Designing a minibinder for a bacterial PHP domain protein

The target is a bacterial polymerase/histidinol phosphatase (PHP) N-terminal domain-containing protein.

Target sequence: MKIAADLHIHSCASPCGDDDMTPNNIAGMAAVKGLEMIAVADHNTAANLPALASCCLQYGITLVPALEVQTIEDVHILCYLPNLEAAHRLDREVYGRLPDIPNNREIFGNQWILDQQDQKIGEIEKLLLQSTQMDIEELYDLVWEMEGICVPAHINRNANGMLYSLGFMPIKPSFPSVEIYRYCAAPELDTSGYHVLYSSDAHYLWDIFERDSFIDLRENTPQALIQKLRTRK

Starting binder sequence: MKKLIFNDIDDALEYLSEKLSDEDVERVERLLRRYQRHPKVKVYIYDREGIIFIMAKLTPLGEEDDEDDQDPRNFHHMAFYKK

In silico complex, binder last:
Amino acid sequence: MKIAADLHIHSCASPCGDDDMTPNNIAGMAAVKGLEMIAVADHNTAANLPALASCCLQYGITLVPALEVQTIEDVHILCYLPNLEAAHRLDREVYGRLPDIPNNREIFGNQWILDQQDQKIGEIEKLLLQSTQMDIEELYDLVWEMEGICVPAHINRNANGMLYSLGFMPIKPSFPSVEIYRYCAAPELDTSGYHVLYSSDAHYLWDIFERDSFIDLRENTPQALIQKLRTRK
Amino acid sequence: MKKLIFNDIDDALEYLSEKLSDEDVERVERLLRRYQRHPKVKVYIYDREGIIFIMAKLTPLGEEDDEDDQDPRNFHHMAFYKK
């Protein structure tokens, strides 16, 4: 079935995300745009996923639990998880592996934790815009064991894209899927052997995709997405 | 807070060598130096009490640096405690 989707959105937990990227605003905008599945993959955190899950349920939108983890190689990896419990477990592992350096709101922006009514209930203390002490292979294996999948994010971007940070795609781990950022130059990589995701990487509400980007899944569930992304094209 | 802007990797690393451990300077150097090409680099250093924050924009050779583009997605971010 063809699912209207946007699988890479940032909430106001991400310091680079606009303060209006609240759980209700994201879910509401996705509903207005006619999206059926979204993933909010904040930098190194899953802190707003509980509120997002509640808001998405209200609009009948499938939320795929996700994080965008920055590895020690300075690479962004999208981590899609089958449920909130798996995402919470990954969140705790990732947070423990972040250097204990506090955020600076004047430099980076706010790292807000909100409830399902968009009320601020806390802030994330550690700076999220830094590399964890997790390498790519370790992260891949951990997420795989949680029944999730890792997808290298925006591989064609200069900042934190795998092709620019490493200069190549690794043989190990062997990634079945990649994300390409469509507003940058196409990578010189032969992508015919990968599932290719295109996502908004939205940091503002208006950047969330219109209903014109579809993924073909057996069903509208996180598990169906993960199964597709685990299978080489 | 001291905010500094460097357009030269060696100048940025020289400043950081007085503030950071050798290990941390080496990590910054690995990030700032591209193996295949020497990108245009602009390094913003925020030197605060006890902590250095770094934002680096790397623009490939042959592309123009849009100085008005402050999209954080175009920056590498690092942070270190001072030695």

All structures and binding outcomes here are predicted by a computer model, with nothing measured in the lab.

1. Phe53Tyr, on the binder's third strand, is predicted to improve binding over the starting design. Both rings rest against the target's Asn104, Ile107, Phe108 and Leu127, but tyrosine also forms a hydrogen bond to the backbone of target Pro102. The likely benefit is a polar contact added at no cost in packing. This mutant becomes the running best.

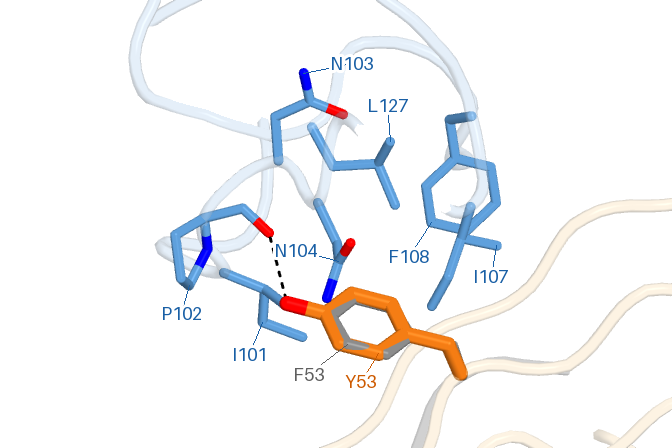
Phe53Tyr, with the old side chain in gray, the new one in orange and target residues, including Pro102, Ile107 and Phe108, in blue. The close-ups each come from a single predicted structure, whose polar contacts are dashed; the text follows the consensus of the predictions, so the two can differ.

2. With Pro39Asn/Arg48Phe, both on the second strand, computed binding goes up. Proline had no lasting contact, whereas Asn39 lies against target Asn158 and hydrogen-bonds to it. Position 48 only grazes target Asn104 before and after. Contacts along the binder's second helix also change: Tyr35 moves to target Ala159 and Asn160, His38 takes its place on target Tyr164, and Arg27 and Arg34 lose hydrogen bonds. Either substitution could account for the gain, and both are carried forward.

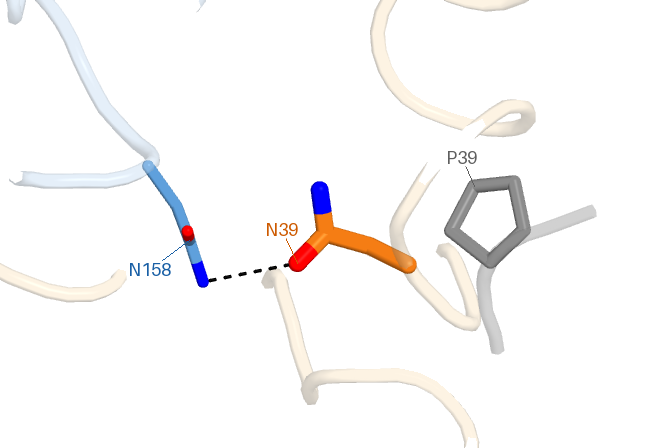
Pro39Asn beside target Asn158.

3. Phe48Glu leaves predicted binding about the same. Glutamate hydrogen-bonds to target Asn104, which phenylalanine only brushed, but a bond at the fringe of an interface may gain little over bonding to water. The running best keeps Phe48.

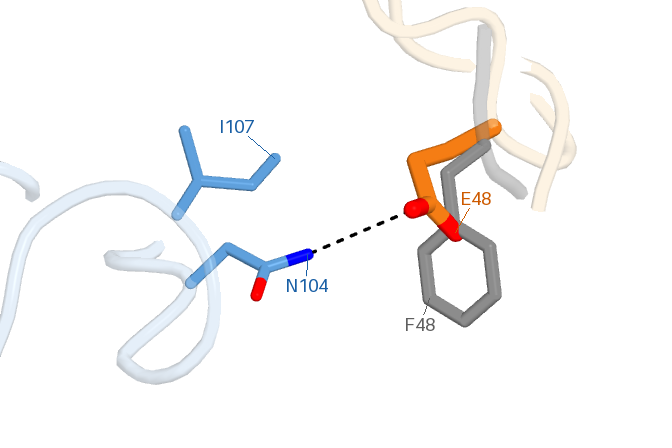
Phe48Glu with target Asn104 and Ile107.

4. Ile51Val/Tyr81Phe is predicted to impair binding. On the third strand, Ile51 covered Ile101 and Pro102 in a target loop, while the shorter valine scarcely reaches Ile101. On the fourth, Phe81 still sits against target Asp100 and Ile101 but lacks the hydroxyl that bonded to the Asp100 backbone. Both losses plausibly loosen the hold on this loop, and neither substitution is kept.

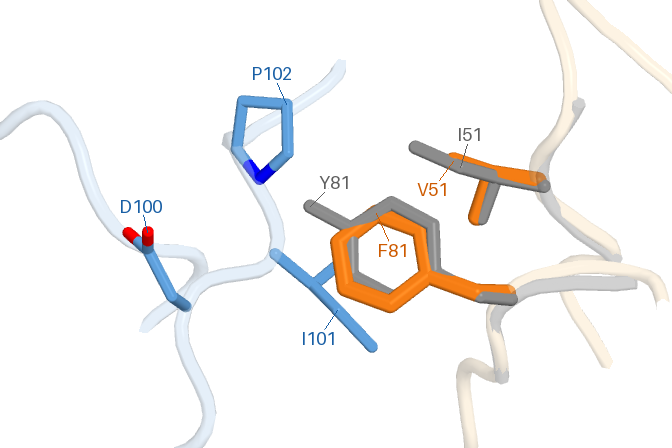
Ile51Val and Tyr81Phe with target Asp100, Ile101 and Pro102.

5. Computed binding goes down with Ile45Val/Ile51Ala. Position 45, on the second strand, makes no consistent target contact with either side chain, while Ala51 gives up the packing on target Ile101 and Pro102. As in the previous mutant, shrinking position 51 is a likely cause, though an effect of Val45 on the binder's fold cannot be excluded. Both isoleucines stay.

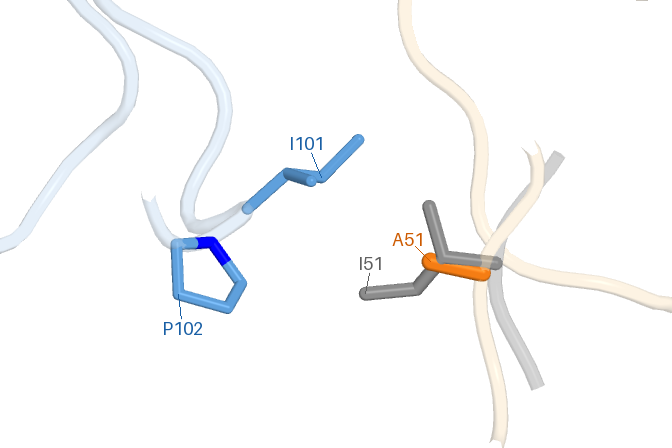
Ile51Ala with target Ile101 and Pro102.

6. His38Asn/Tyr46Phe makes little difference to computed binding. Asn38, at the end of the second helix, retains only a trace of histidine's contact with target Tyr164. On the second strand, Phe46 meets target Ile107 as tyrosine did, suggesting that the ring suffices for this nonpolar partner. The running best is unchanged.

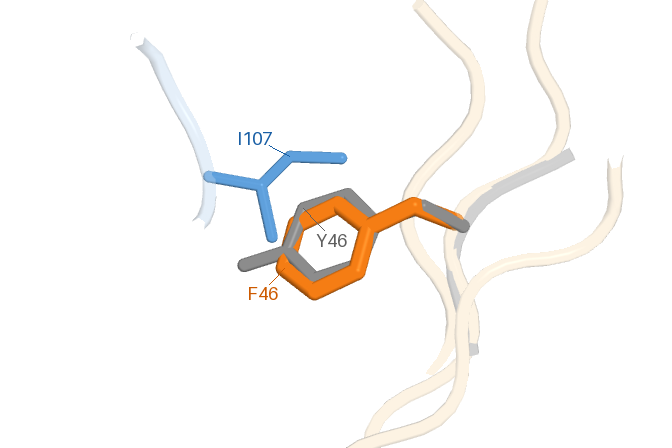
Tyr46Phe next to target Ile107.

7. For Arg73Trp/Phe75Leu, computed binding goes down. The binder's loop residue Arg73 lay against target Arg157 and His203 and hydrogen-bonded to the backbone of target Asp201. Tryptophan removes a positive charge from beside Arg157, bonds to that residue through its own backbone and reaches target Tyr181, but loses the His203 and Asp201 contacts. Binder Asn74 also loses its bond to Arg157. Position 75, on the fourth strand, only skims target Ala159 and Asn160 either way. The bulky tryptophan may fit poorly, or Phe75 may matter to the binder's own structure. The pair is dropped.

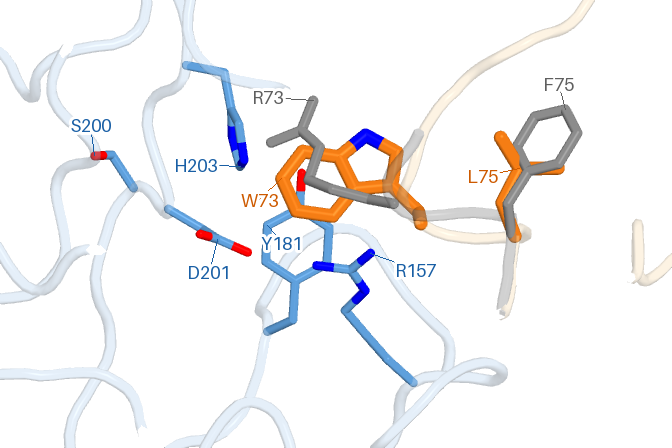
Arg73Trp and Phe75Leu, with target residues including Arg157, Tyr181, Asp201 and His203.

8. Ala79Leu is predicted to impair binding severely. On the fourth strand, leucine keeps alanine's contact with target Ile101 and adds target Gln130. Across the interface, however, binder Arg34 stops packing against target Ser165, and binder Tyr35 trades target Ala159 and Asn160 for Asn158 and Tyr164. One reading is that leucine is too big for the space and nudges the whole binder out of position. Ala79 stays.

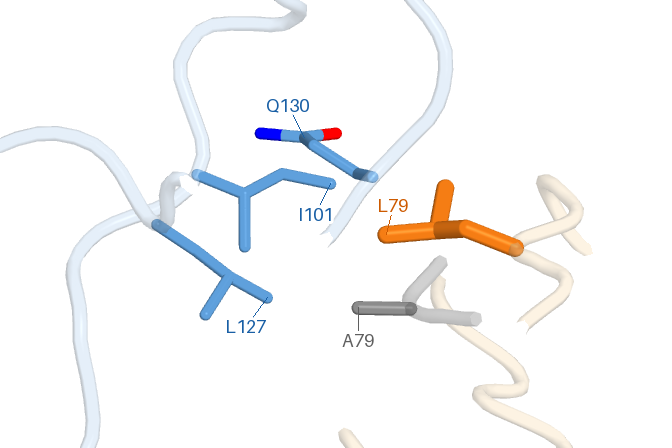
Ala79Leu among target Ile101, Leu127 and Gln130.

9. Predicted binding holds steady with Asn39Leu/Tyr46Phe. Leu39 loses the hydrogen bond to target Asn158 but still leans on it and reaches target Tyr164, while Phe46 again preserves the contact with target Ile107. The asparagine's bond seems replaceable, perhaps offset by the extra packing or by a new bond from the backbone of binder Leu58 to Asn158. Neither substitution is adopted.

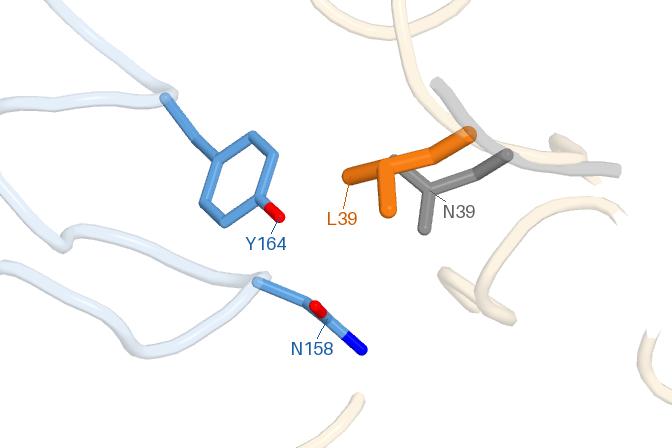
Asn39Leu with target Asn158 and Tyr164.

10. Met1Gln/Phe75Gln sends computed binding down. The methionine at the binder's N-terminus touched target Ile107, and the more polar glutamine finds no stable partner. Gln75, like phenylalanine, hardly meets target Ala159 and Asn160. The lost nonpolar contact could explain the drop, but both mutants that replace Phe75 fare worse, so that ring may matter too. The running best retains Met1 and Phe75.

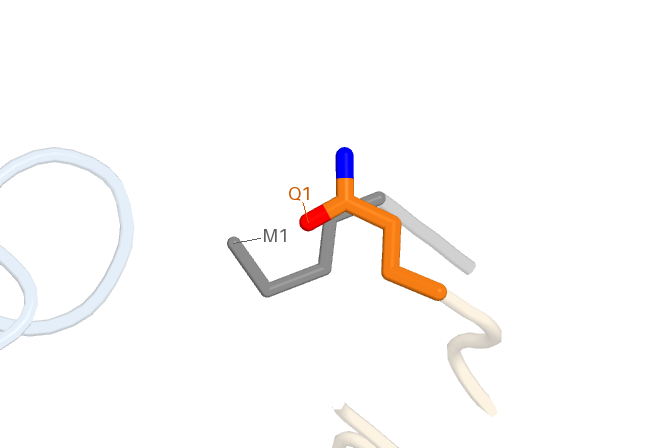
Met1Gln, with the old binder laid onto the new pose and no target residue near enough to draw.

11. Leu31Val/Met55Lys is predicted to improve binding. On the second helix, Val31 draws back from target Asp74, against which leucine had packed. On the third strand, Lys55 settles against target Phe108, whereas methionine only grazed it and Ile107. Lysine's long carbon chain can lie along an aromatic ring with its charged tip in water, and valine may crowd the charged aspartate less. Their shares cannot be separated, and both join the running best.

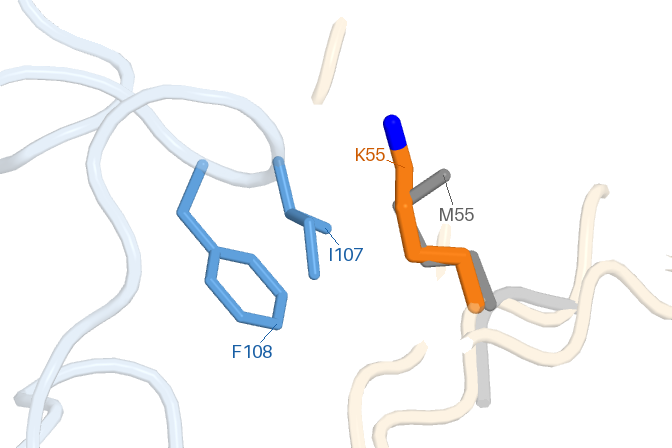
Met55Lys with target Ile107 and Phe108.

12. Arg27Met/Phe48Tyr has no clear effect on computed binding. Arg27, on the second helix, formed a salt bridge with target Asp74, and methionine offers no contact in its place. Tyr48 stays at the margin of target Asn104. The bridge appears dispensable, possibly because binder Arg34 also pairs with Asp74. The running best stands.

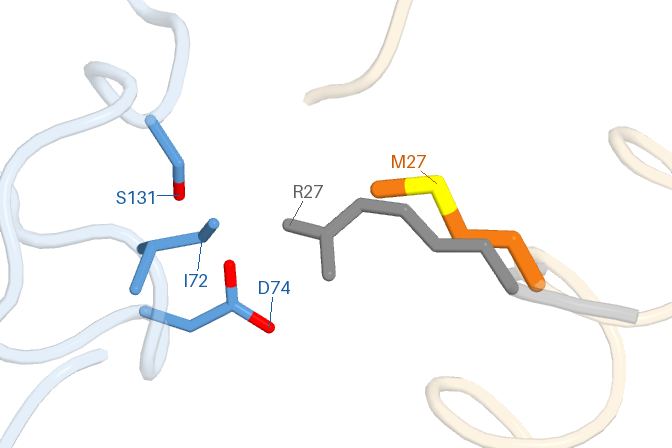
Arg27Met with target Ile72, Asp74 and Ser131.

13. With Leu58Tyr/Ala79Leu, computed binding goes down sharply. In the running best, Leu58 on the third strand rests on target Asn158 and Ala159, and Ala79 on target Ile101. The mutant cannot be placed reliably on the target, so its contacts are unknown. Leu79 was very damaging alone and is the obvious suspect, which leaves the effect of Tyr58 unresolved. Both are discarded.

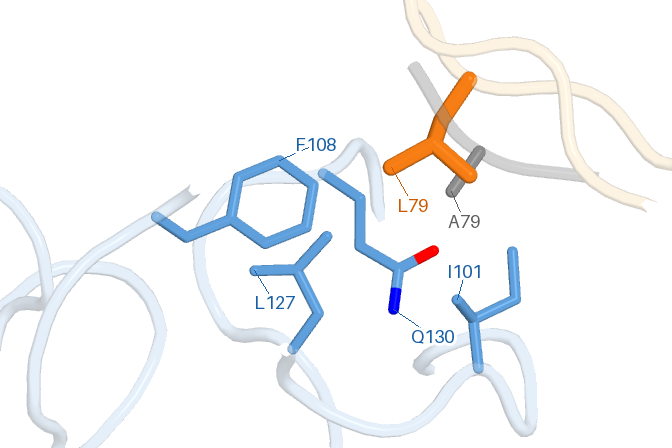
Ala79Leu with target Ile101, Phe108, Leu127 and Gln130.

14. His38Ile/Ile51Trp comes out about level in predicted binding. Ile38 maintains the contact with target Tyr164, and Trp51 covers target Ile101 and Pro102 as isoleucine did. Set beside the valine and alanine mutants, this suggests that position 51 needs enough bulk to reach the loop, with no evident reward for more. Neither substitution is carried forward.

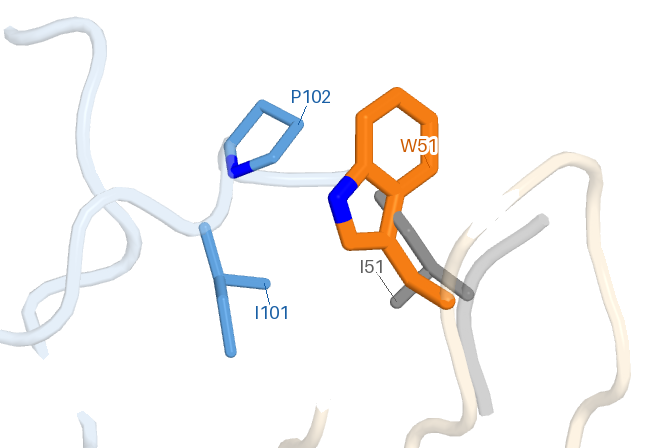
Ile51Trp beside target Ile101 and Pro102.

15. Computed binding is essentially unchanged by Arg73Met/Tyr81His. Met73 gives up hydrogen bonds to target Tyr181 and Asp201, but fits against target His154, Arg157 and Asp201. Relief of the charge repulsion with Arg157 may balance the lost bonds. His81 preserves tyrosine's bond to the target Asp100 backbone and its contact with Ile101. The running best keeps Arg73 and Tyr81.

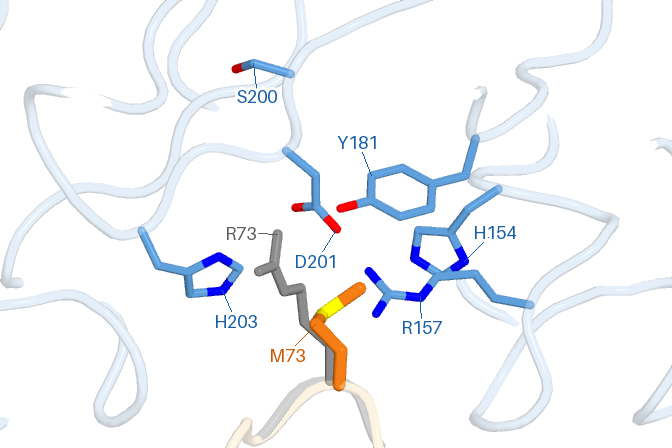
Arg73Met amid target residues including His154, Arg157, Tyr181 and Asp201.

16. Asn39Ala/His76Phe is predicted neither to improve nor to impair binding. Ala39 loses the hydrogen bond and most of the contact with target Asn158. On the fourth strand, Phe76 stays against target Asp74 and replaces histidine's hydrogen bond to target Asn160 with packing. Neither bond looks essential, though new contacts elsewhere, such as a salt bridge from binder Arg73 to target Asp207, may compensate. This mutant is set aside.

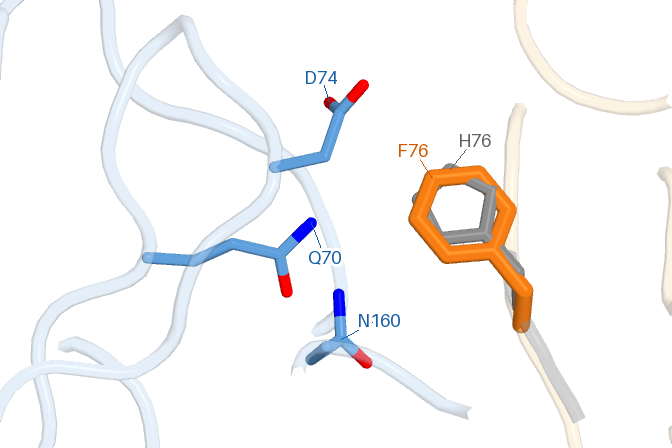
His76Phe with target Gln70, Asp74 and Asn160.

17. With Asn39Val/Tyr81Met, computed binding stays about where it was. Val39 touches target Asn158 without a hydrogen bond, and Met81 keeps target Ile101 while letting go of Asp100. The bond to the Asp100 backbone therefore seems optional, which points toward Val51 as the larger problem in mutant 4, without proving it. The running best is retained.

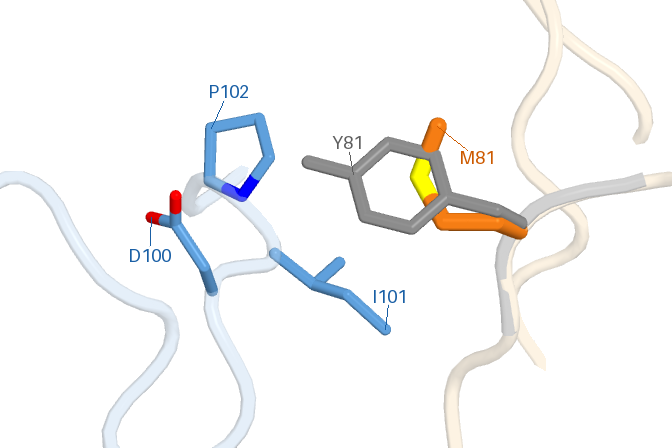
Tyr81Met with target Asp100, Ile101 and Pro102.

The best design overall is mutant 11, which carries Leu31Val/Pro39Asn/Arg48Phe/Phe53Tyr/Met55Lys. It is predicted to bind far better than the start, and its interface is modelled with confidence.

Final sequence: MKKLIFNDIDDALEYLSEKLSDEDVERVERVLRRYQRHNKVKVYIYDFEGIIYIKAKLTPLGEEDDEDDQDPRNFHHMAFYKK

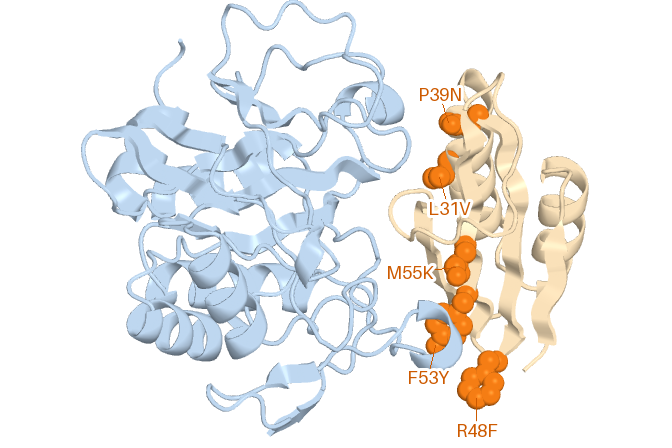
The final complex, with the target in pale blue, the binder in pale orange and the side chains that differ from the start as orange spheres.

The predictions favor a binder that covers the target's nonpolar patch of Ile101, Pro102, Ile107, Phe108 and Leu127. Tyrosine at binder position 53 is the only gain traced to a single substitution, although its hydrogen bond comes and goes between models. Around it, the favored binder has a hydrophobic residue of at least isoleucine's size at 51, an aromatic ring at 46, a small alanine at 79, and a side chain at 81 that reaches target Ile101. Lys55, against target Phe108, is favored together with Val31.

Along the target's stretch from Arg157 to Ser165, binder positions 34, 35, 38, 39, 58, 73, 74 and 76 supply the contacts, and the individual hydrogen bonds tested seem less important than fit. Position 39 accepts asparagine, leucine, valine or alanine, 76 takes histidine or phenylalanine, and 73 suits a long, flexible arginine or methionine.

The clearest thing to avoid in the binder is added bulk at 79, as seen with leucine. Small residues at 51, tryptophan at 73, and replacement of Met1 or Phe75 also accompany weaker predicted binding, though each was tried only as part of a pair.